# A nanobody against the helical face of RelE

An arginine projects from a helix of the target, the addiction module toxin RelE from Bacteroidota. It offers a binder two kinds of chemistry, a positively charged tip and a hydrocarbon stem, and the starting nanobody meets both. Nothing here has been assayed: every structure and every effect on binding is a model's prediction.

Target sequence: MSYSLRTIPSFDRDAKRLAKRYRSLRDDLSRLARELQQDPLQGTDLGGGIRKIRLSIASKQSGKRSGARVIVHVELLAQPDGGTVCFLALYDKSDRSTISDNAIRQLLIEAGII

Starting nanobody: QLQLVETGGGLVKPGGSLRLSCVVSGFSILFEIMAWVRQAPGKELEWVSSIDLVNWDTYYEDSVKGRFTISTDNAKNTLYLQMSSLKPEDTAVYYCARVSGGSPRGNFDHWGQGTQVTVSS

Predicted complex (target, then binder):
């Protein structure tokens, strides 16, 4: 079973911003994408198909707040086997500690999920 | 198995258009740098265009700027090259490839079998 992956404009802006800060970010995200294609139900379940996933940033200095967080929505399809993982948000734990329910709702609207 | 499969090549008259497709399996193109590379008869491989799927920047070799457009459909894991205003010097085998090392014109670690584009009267 494999999952198709997509992003939304808000995630793309987040990723572009963080890639300028951390040179390893492309490789870090690529590794996560491979993992999610095989097992999309990772991280903390926030309900409604929403998952919050810890992303280790290899180029981020040890001893600071741990890496970043990725918010995804997972839609499972009955047939054919598979589903869709939509990348909603990416934030550096150094910039904020969490993301609000209202912010996630706005991202879901942007994604066309709700 | 990692596979990159190019299609869409063919014979076209000067000034014509073609759209090349590259369907990727075995890895997600999301967050990669993907490229088109070509080889004309008797010549070395020539980088044509790249797209960075983290920052969404696109890059083009000077002779194709304004005529070629690189794009993707991430849901289909597919890379495209829209070619217009084709010239005889665009005749080549076109390969899609994954770029290693983070530079849009860097080394390529995977590519397909290629698709022939022939521009001739």
């Amino acid at each position: 079973m494999s999952y198709s992956l997509r992003t939304i404009p808000s995630f793309d802006r987040d990723a572009k911003r963080l890639a300028k800060r951390y040179r390893s970010l492309r490789d870090d995200l690529s590794r996560l994408a491979r993992e999610l294609q095989q097992d999309p139900l990772q991280g903390t379940d926030l309900g409604g198909g929403i998952r919050k996933i810890r992303l280790s940033i290899a180029s981020k200095q040890s001893g600071k707040r741990s890496g970043a967080r990725v918010i995804v929505h997972v839609e499972l399809l009955a047939q054919p086997d598979g589903g869709t993982v939509c990348f909603l948000a990416l934030y550096d734990k150094s910039d904020r500690s969490t993301i609000s329910d209202n912010a996630i709702r706005q991202l879901l609207i942007e994604a066309g999920i709700i | 198995q990692l596979q990159l499969v190019e299609t869409g090549g063919g014979l076209v008259k000067p000034g014509g258009s073609l759209r090349l497709s590259c369907v990727v399996s075995g890895f997600s193109i999301l967050f990669e740098i993907m490229a088109w590379v070509r080889q004309a008869p008797g010549k070395e491989l020539e980088w044509v265009s790249s797209i960075d799927l983290v920052n969404w920047d696109t890059y083009y070799e000077d002779s194709v700027k304004g005529r070629f457009t690189i794009s993707t459909d991430n849901a289909k894991n597919t890379l495209y090259l829209q070619m217009s205003s084709l010239k005889p010097e665009d005749t080549a085998v076109y390969y899609c490839a994954r770029v290693s090392g983070g530079s849009p014109r860097g080394n390529f670690d995977h590519w397909g079998q290629g698709t022939q584009v022939t521009v001739s009267s």

Numbering runs sequentially along each chain, without an antibody scheme. The arginine is target R26, which forms a salt bridge with binder D52 and lies against binder I33 and V54. In the nanobody's first binding loop, CDR1, L30 and F31 cover a largely nonpolar patch where the target's helices meet its strands. In CDR2, N55 and W56 reach target K16 and D12, respectively.

Each candidate is made by mutating the reference, the best binder so far, and is judged against it.

## CDR1 and the junction of helices and strands

Checked in silico, F31L looks like a large downgrade. Binder F31 rests against target T7, F11, L29, S30, A33 and F87, and its backbone hydrogen-bonds to target S30. With leucine, the model cannot place the binder reliably. Leucine is still hydrophobic, so the missing ingredient may be the size and flatness of the ring.

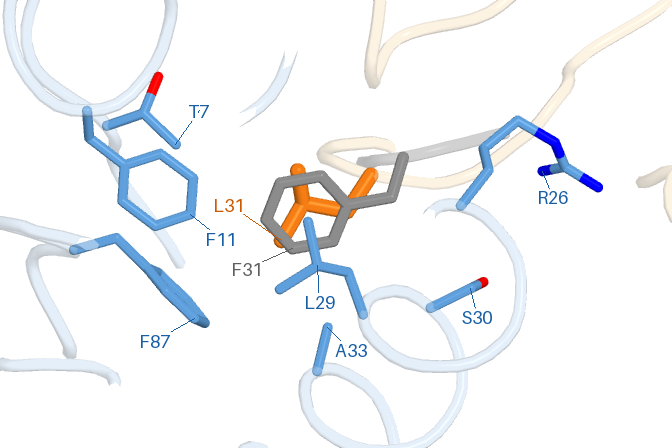
F31L beside target F11, L29, S30 and F87, with the old side chain gray, the new one orange and target residues blue. Throughout, dashed lines are the polar contacts of just the one model drawn; the discussion ignores those that don't recur across predictions.

If S28P were made, binding would probably improve. Binder S28 only grazes target L5 and Q37, whereas proline settles against both and adds target A33 and R34. Its ring supplies compact nonpolar surface and restricts the backbone, which may also steady CDR1. This candidate becomes the reference, and P28 is carried forward.

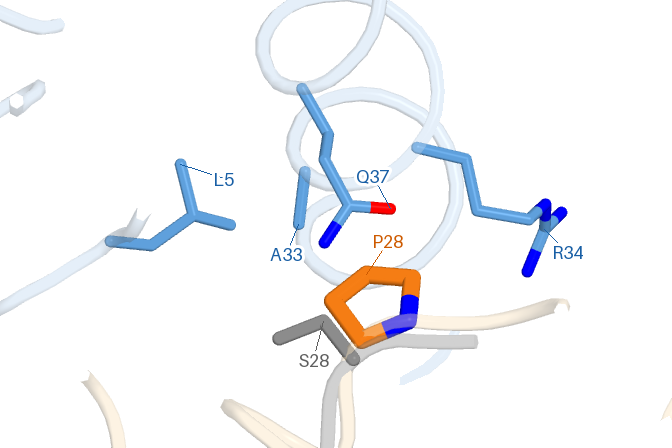
S28P with target L5, A33, R34 and Q37.

As for I33G with V54S, the binder is predicted to hold the target far more loosely. Glycine keeps hardly any of the isoleucine's contact with target R26, while serine stays on R26 but loses target A15. A new salt bridge from binder D57 to target K16 and a backbone hydrogen bond from binder G101 to target R26 do not compensate. Stripping nonpolar surface from around the arginine is a plausible cause, though the two mutations cannot be separated.

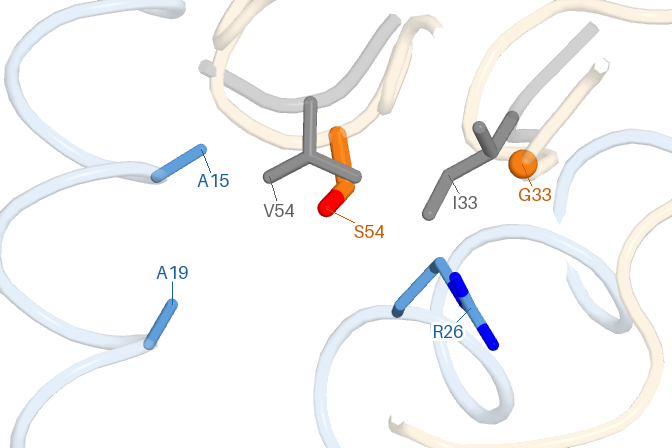
I33G and V54S near target A15, A19 and R26.

The binder is next altered by L30D and V54I, and its modelled grip loosens greatly. Binder L30 lies across target L5, T7 and F87; aspartate keeps only L5 and brings a charge to a mostly nonpolar surface. Isoleucine adds target A19, but binder W56 loses its hold on target D12, and the backbone hydrogen bond of binder F31 moves from target S30 to R26. Either mutation could contribute to the decline.

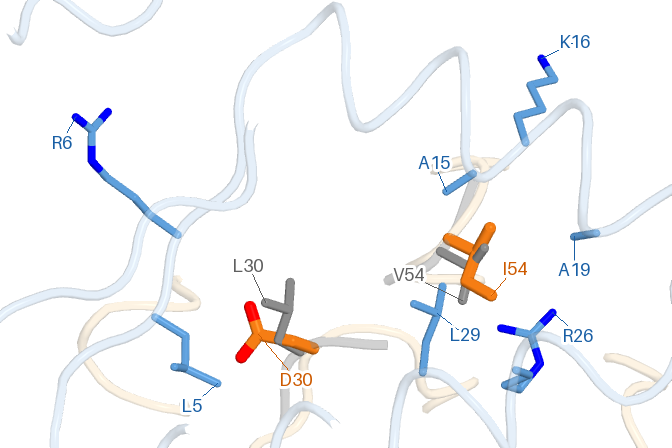
L30D and V54I with target L5, A15, A19 and R26.

With P28T and F31Y in place, the binder is expected to fall far short of the reference. No dependable arrangement of the complex emerges, so there are no new contacts to read. Both mutations put a hydroxyl where the reference packs with hydrocarbon, which may be costly if it finds no hydrogen-bond partner.

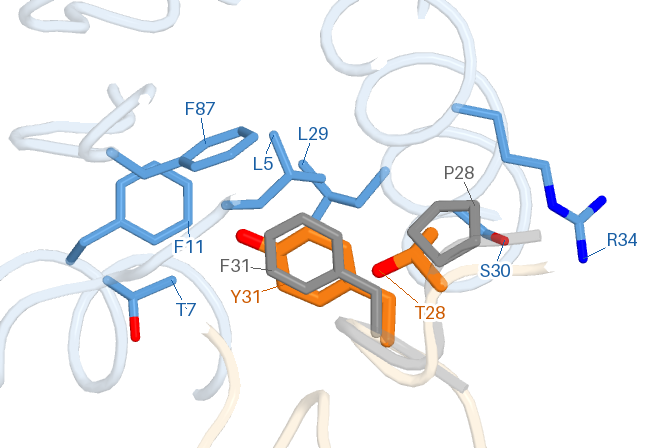
P28T and F31Y among target L5, F11, L29, R34 and F87.

Tested computationally, P28I appears to be a major step down. Isoleucine retains target L5 and Q37 but gives up A33 and R34. Since it is larger than proline and strongly hydrophobic, the proline's advantage probably comes from its shape or its constraint on the backbone.

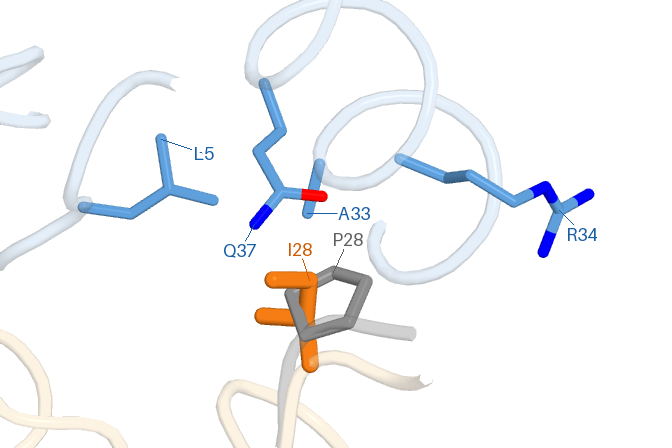
P28I beside target L5, A33, R34 and Q37.

If F31L were made again, now alongside P28, binding would probably be severely compromised. Leucine still reaches target T7, F11, L29 and F87, but loses S30 and A33, and the binder shifts. The backbone of binder G26 gains hydrogen bonds to the backbone of target L5 and to target Q37, while binder P28 trades target A33, R34 and Q37 for R6. The phenyl ring thus seems to help position the whole loop.

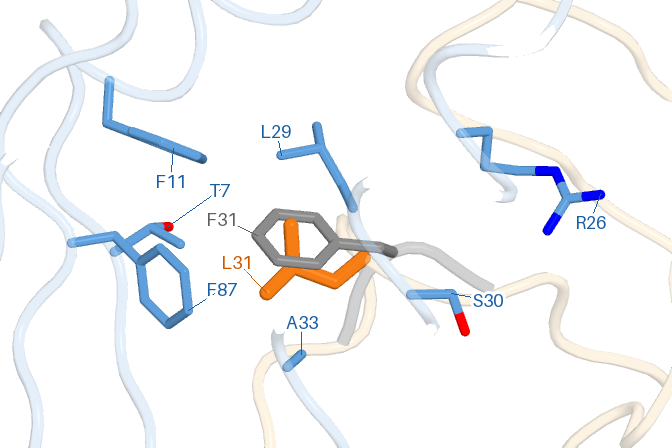
F31L among target T7, F11, L29, S30, A33 and F87.

## Around target R26 and D12

Turning to I33K, the binder is predicted to bind more loosely. Lysine lies against target R26, as isoleucine does, but brings its own positive charge close to the arginine's. The contact survives, so repulsion is the likely cost.

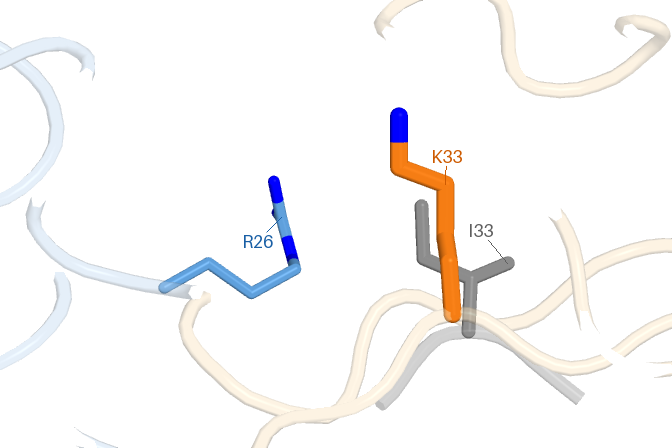
I33K next to target R26.

The mutation W56G alters CDR2, and the computed grip weakens. Binder W56 both leans on target D12 and hydrogen-bonds to it, a pairing that suits an indole NH and a carboxylate. Glycine makes no lasting contact, and neighbouring binder N55 comes away from target K16. The tryptophan may therefore support this stretch of loop as well.

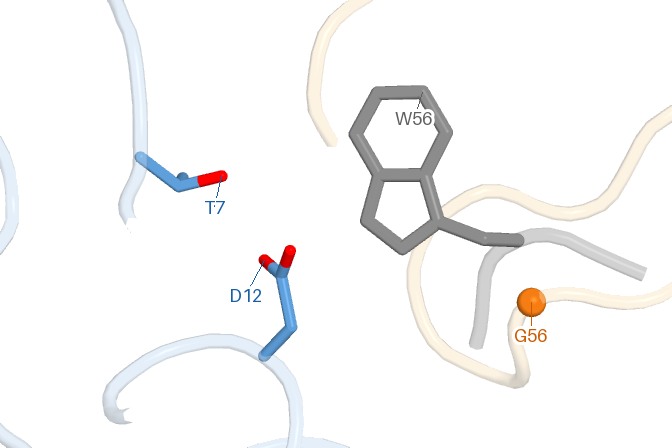
W56G with target T7 and D12.

With V54W in place, the binder underperforms the reference in the prediction. Tryptophan keeps the valine's contacts with target A15 and R26 and adds L25 and L29. However, binder N55 leaves target K16, binder W56 loses its hydrogen bond to target D12, and the backbone of binder F31 switches from target S30 to R26. The bulky ring seems to gain its contacts at its neighbours' expense.

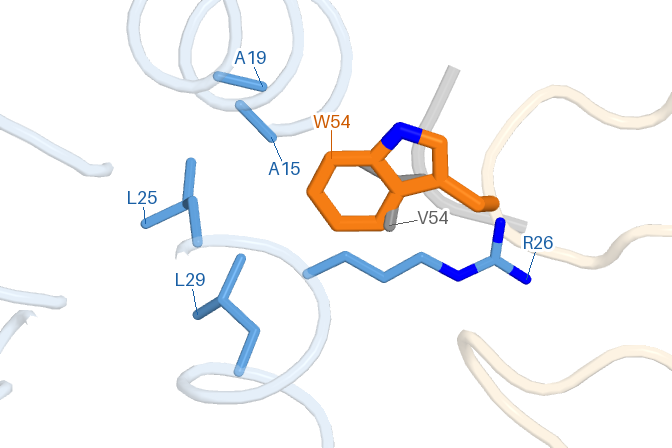
V54W among target A15, L25, R26 and L29.

## The helix around target S30

Evaluated in silico, P28I with E32N looks like a steep downgrade. Binder E32 only brushes target S30 and R34 in the reference, and the mutated binder has no trustworthy placement. P28I is already very damaging alone, so this candidate says little about asparagine at position 32.

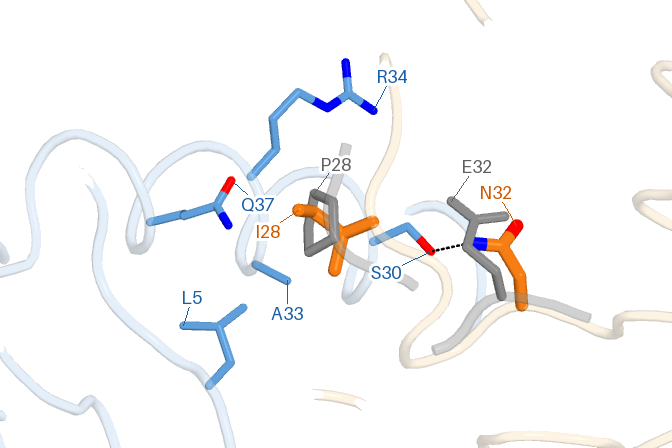
P28I and E32N near target L5, S30, R34 and Q37.

Were F31Y and D52E made together, binding would probably suffer. Tyrosine touches only target L29 and S30, losing T7, F11, A33, F87 and the backbone hydrogen bond. Glutamate rests on target R26 without the aspartate's salt bridge, so conserving a charge need not conserve an interaction. Binder V54 gains target A19, while binder W56 loses its hydrogen bond to target D12. Both mutated sites give something up, and neither can take sole blame.

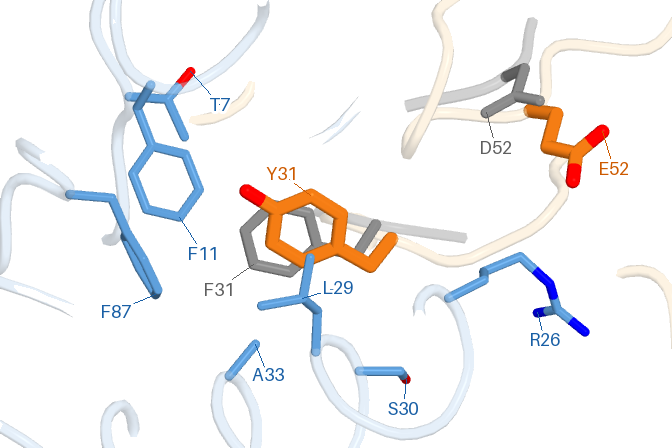
F31Y and D52E with target F11, R26, L29, S30 and F87.

In the case of F31Y with E32L, much looser binding is predicted. The model finds no convincing way to seat the binder, so contacts cannot explain the result. Every candidate carrying Y31 has fared poorly, which suggests little tolerance for the extra hydroxyl, although each also carries another mutation.

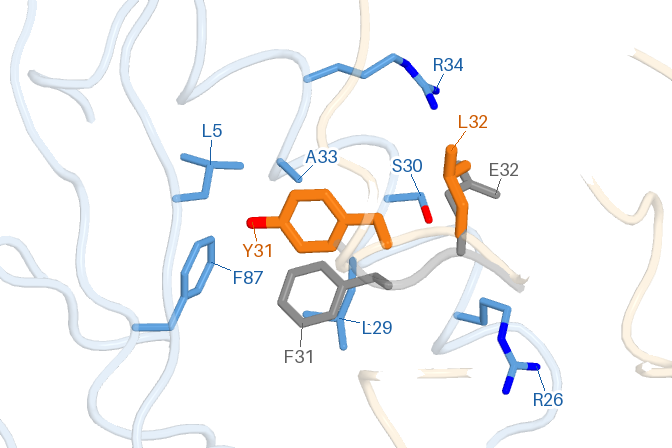
F31Y and E32L, laid onto the reference's pose, near target L29, S30, R34 and F87.

## The rim of the interface

The binder is changed by P28T and I33Y, and its predicted hold slackens sharply. Threonine keeps only target L5 among the proline's partners. Tyrosine still lies against target R26, but binder F31 loses its backbone hydrogen bond to target S30. The retreat from the helix resembles that of P28I, though a cost from the tyrosine cannot be excluded.

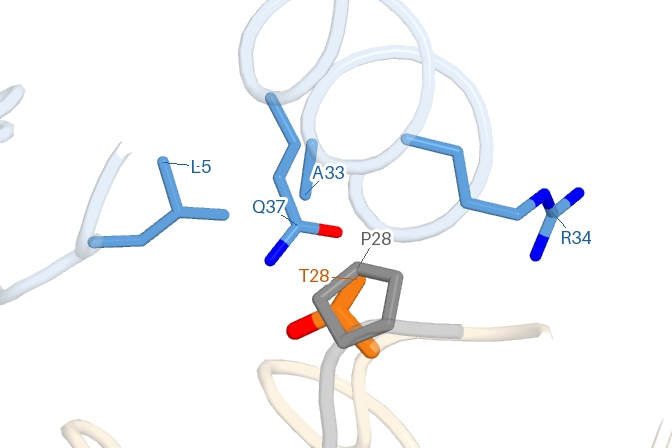
P28T beside target L5, A33, R34 and Q37.

Carrying N55S and W56G, the binder is expected to trail the reference. Serine maintains the contact with target K16, and binder D57 gains a salt bridge to that lysine, but glycine again abandons target D12. The outcome resembles that of W56G alone, so losing the tryptophan could account for it.

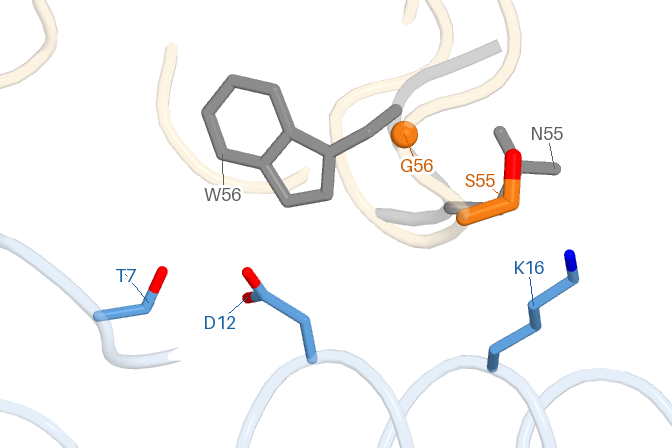
N55S and W56G with target T7, D12 and K16.

Checked by computation, P28Q with L30Y looks like a large loss. The binder's position becomes uncertain, leaving no new contacts to interpret. Both original residues touch target L5, and a flexible polar chain beside a bulky aromatic ring may fit that surface badly.

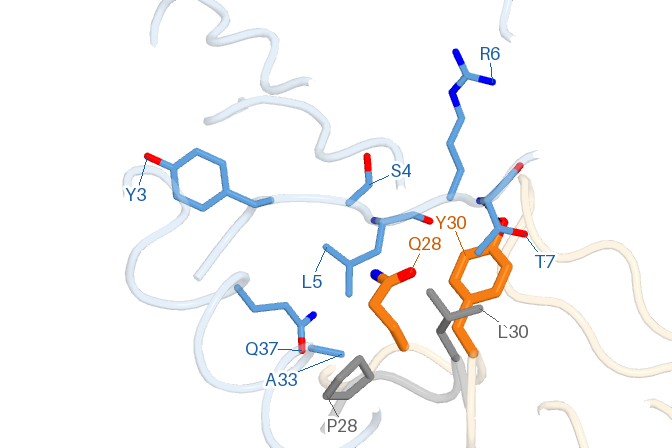
P28Q and L30Y near target L5, T7, A33 and Q37.

If E32Q were made, binding would probably stay about the same. Glutamine hydrogen-bonds to target S30, which the glutamate only skims. The backbone of binder A75 gains a hydrogen bond to target S4, and that of binder F31 exchanges target S30 for R26. Surface hydrogen bonds compete with water, which may explain why these bring no clear benefit. The reference keeps E32.

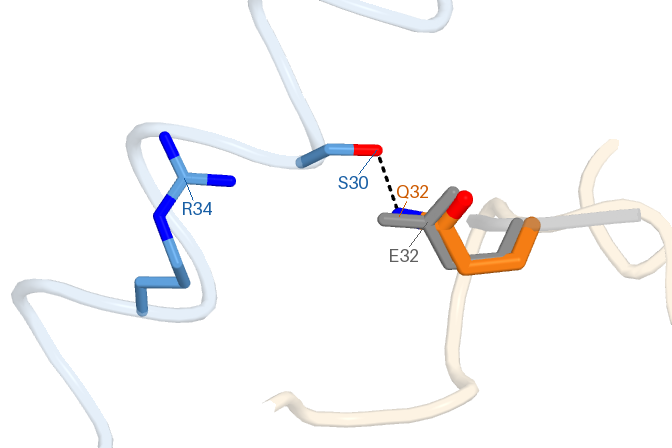
E32Q beside target S30 and R34.

As for N55S with G102N, the binder is predicted to bind more tightly. In CDR3, G102 scarcely reaches target R26, whereas asparagine hydrogen-bonds both to R26 and to the backbone of target R23. Its amide can donate and accept hydrogen bonds, which suits this polar spot. Binder S55 stays against target K16, binder D57 forms a salt bridge to that lysine, and the backbone bond of binder F31 moves from target S30 to R26. The CDR3 bonds are an attractive explanation, but neither mutation is tested alone. Both are carried forward.

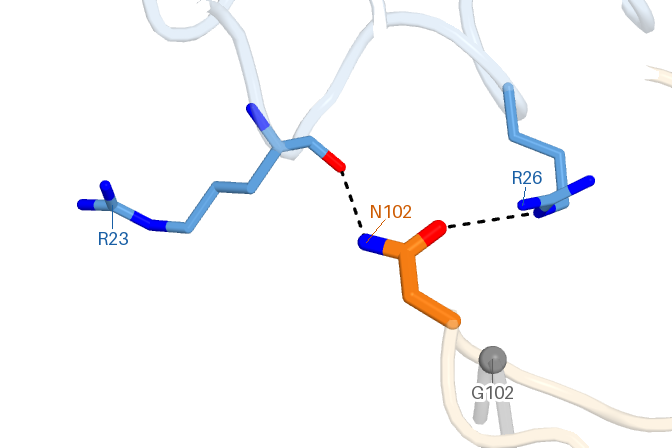
G102N with target R23 and R26.

## The whole interface

The best design overall combines S28P, N55S and G102N. It is predicted to bind far better than the starting nanobody, and its interface is modelled with confidence.

Final nanobody: QLQLVETGGGLVKPGGSLRLSCVVSGFPILFEIMAWVRQAPGKELEWVSSIDLVSWDTYYEDSVKGRFTISTDNAKNTLYLQMSSLKPEDTAVYYCARVSGNSPRGNFDHWGQGTQVTVSS

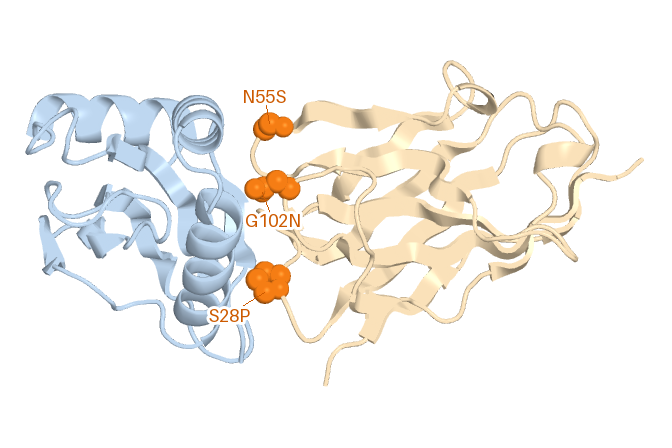
The final complex, with the target pale blue, the binder pale orange and side chains that differ from the start as orange spheres.

The predictions favor a closely fitted, nonpolar CDR1. Binder P28 spans target L5 and the helix around A33, binder L30 covers the strands, and binder F31 sits among target F11, L29 and F87. Shape appears to matter here, since even the hydrophobic replacements P28I and F31L carry large predicted costs.

Around target R26, the favored arrangement is a short acid at binder position 52, modest branched side chains at 33 and 54, and an amide at 102, the last supported only in combination with S55. Binder W56 holds target D12, while binder S55 and D57 meet target K16. Binder position 32 accepts either glutamate or glutamine. Binder R98 remains near the like charge of target R34, a pairing no candidate probes.

The predictions argue against a positive charge at binder position 33, a bulky ring at 54 and removal of the tryptophan at 56. With less certainty, because the evidence comes from paired mutations, they also discourage an acid at 30, tyrosine at 31, a longer acid at 52 and trimming the nonpolar side chains that flank the target's arginine.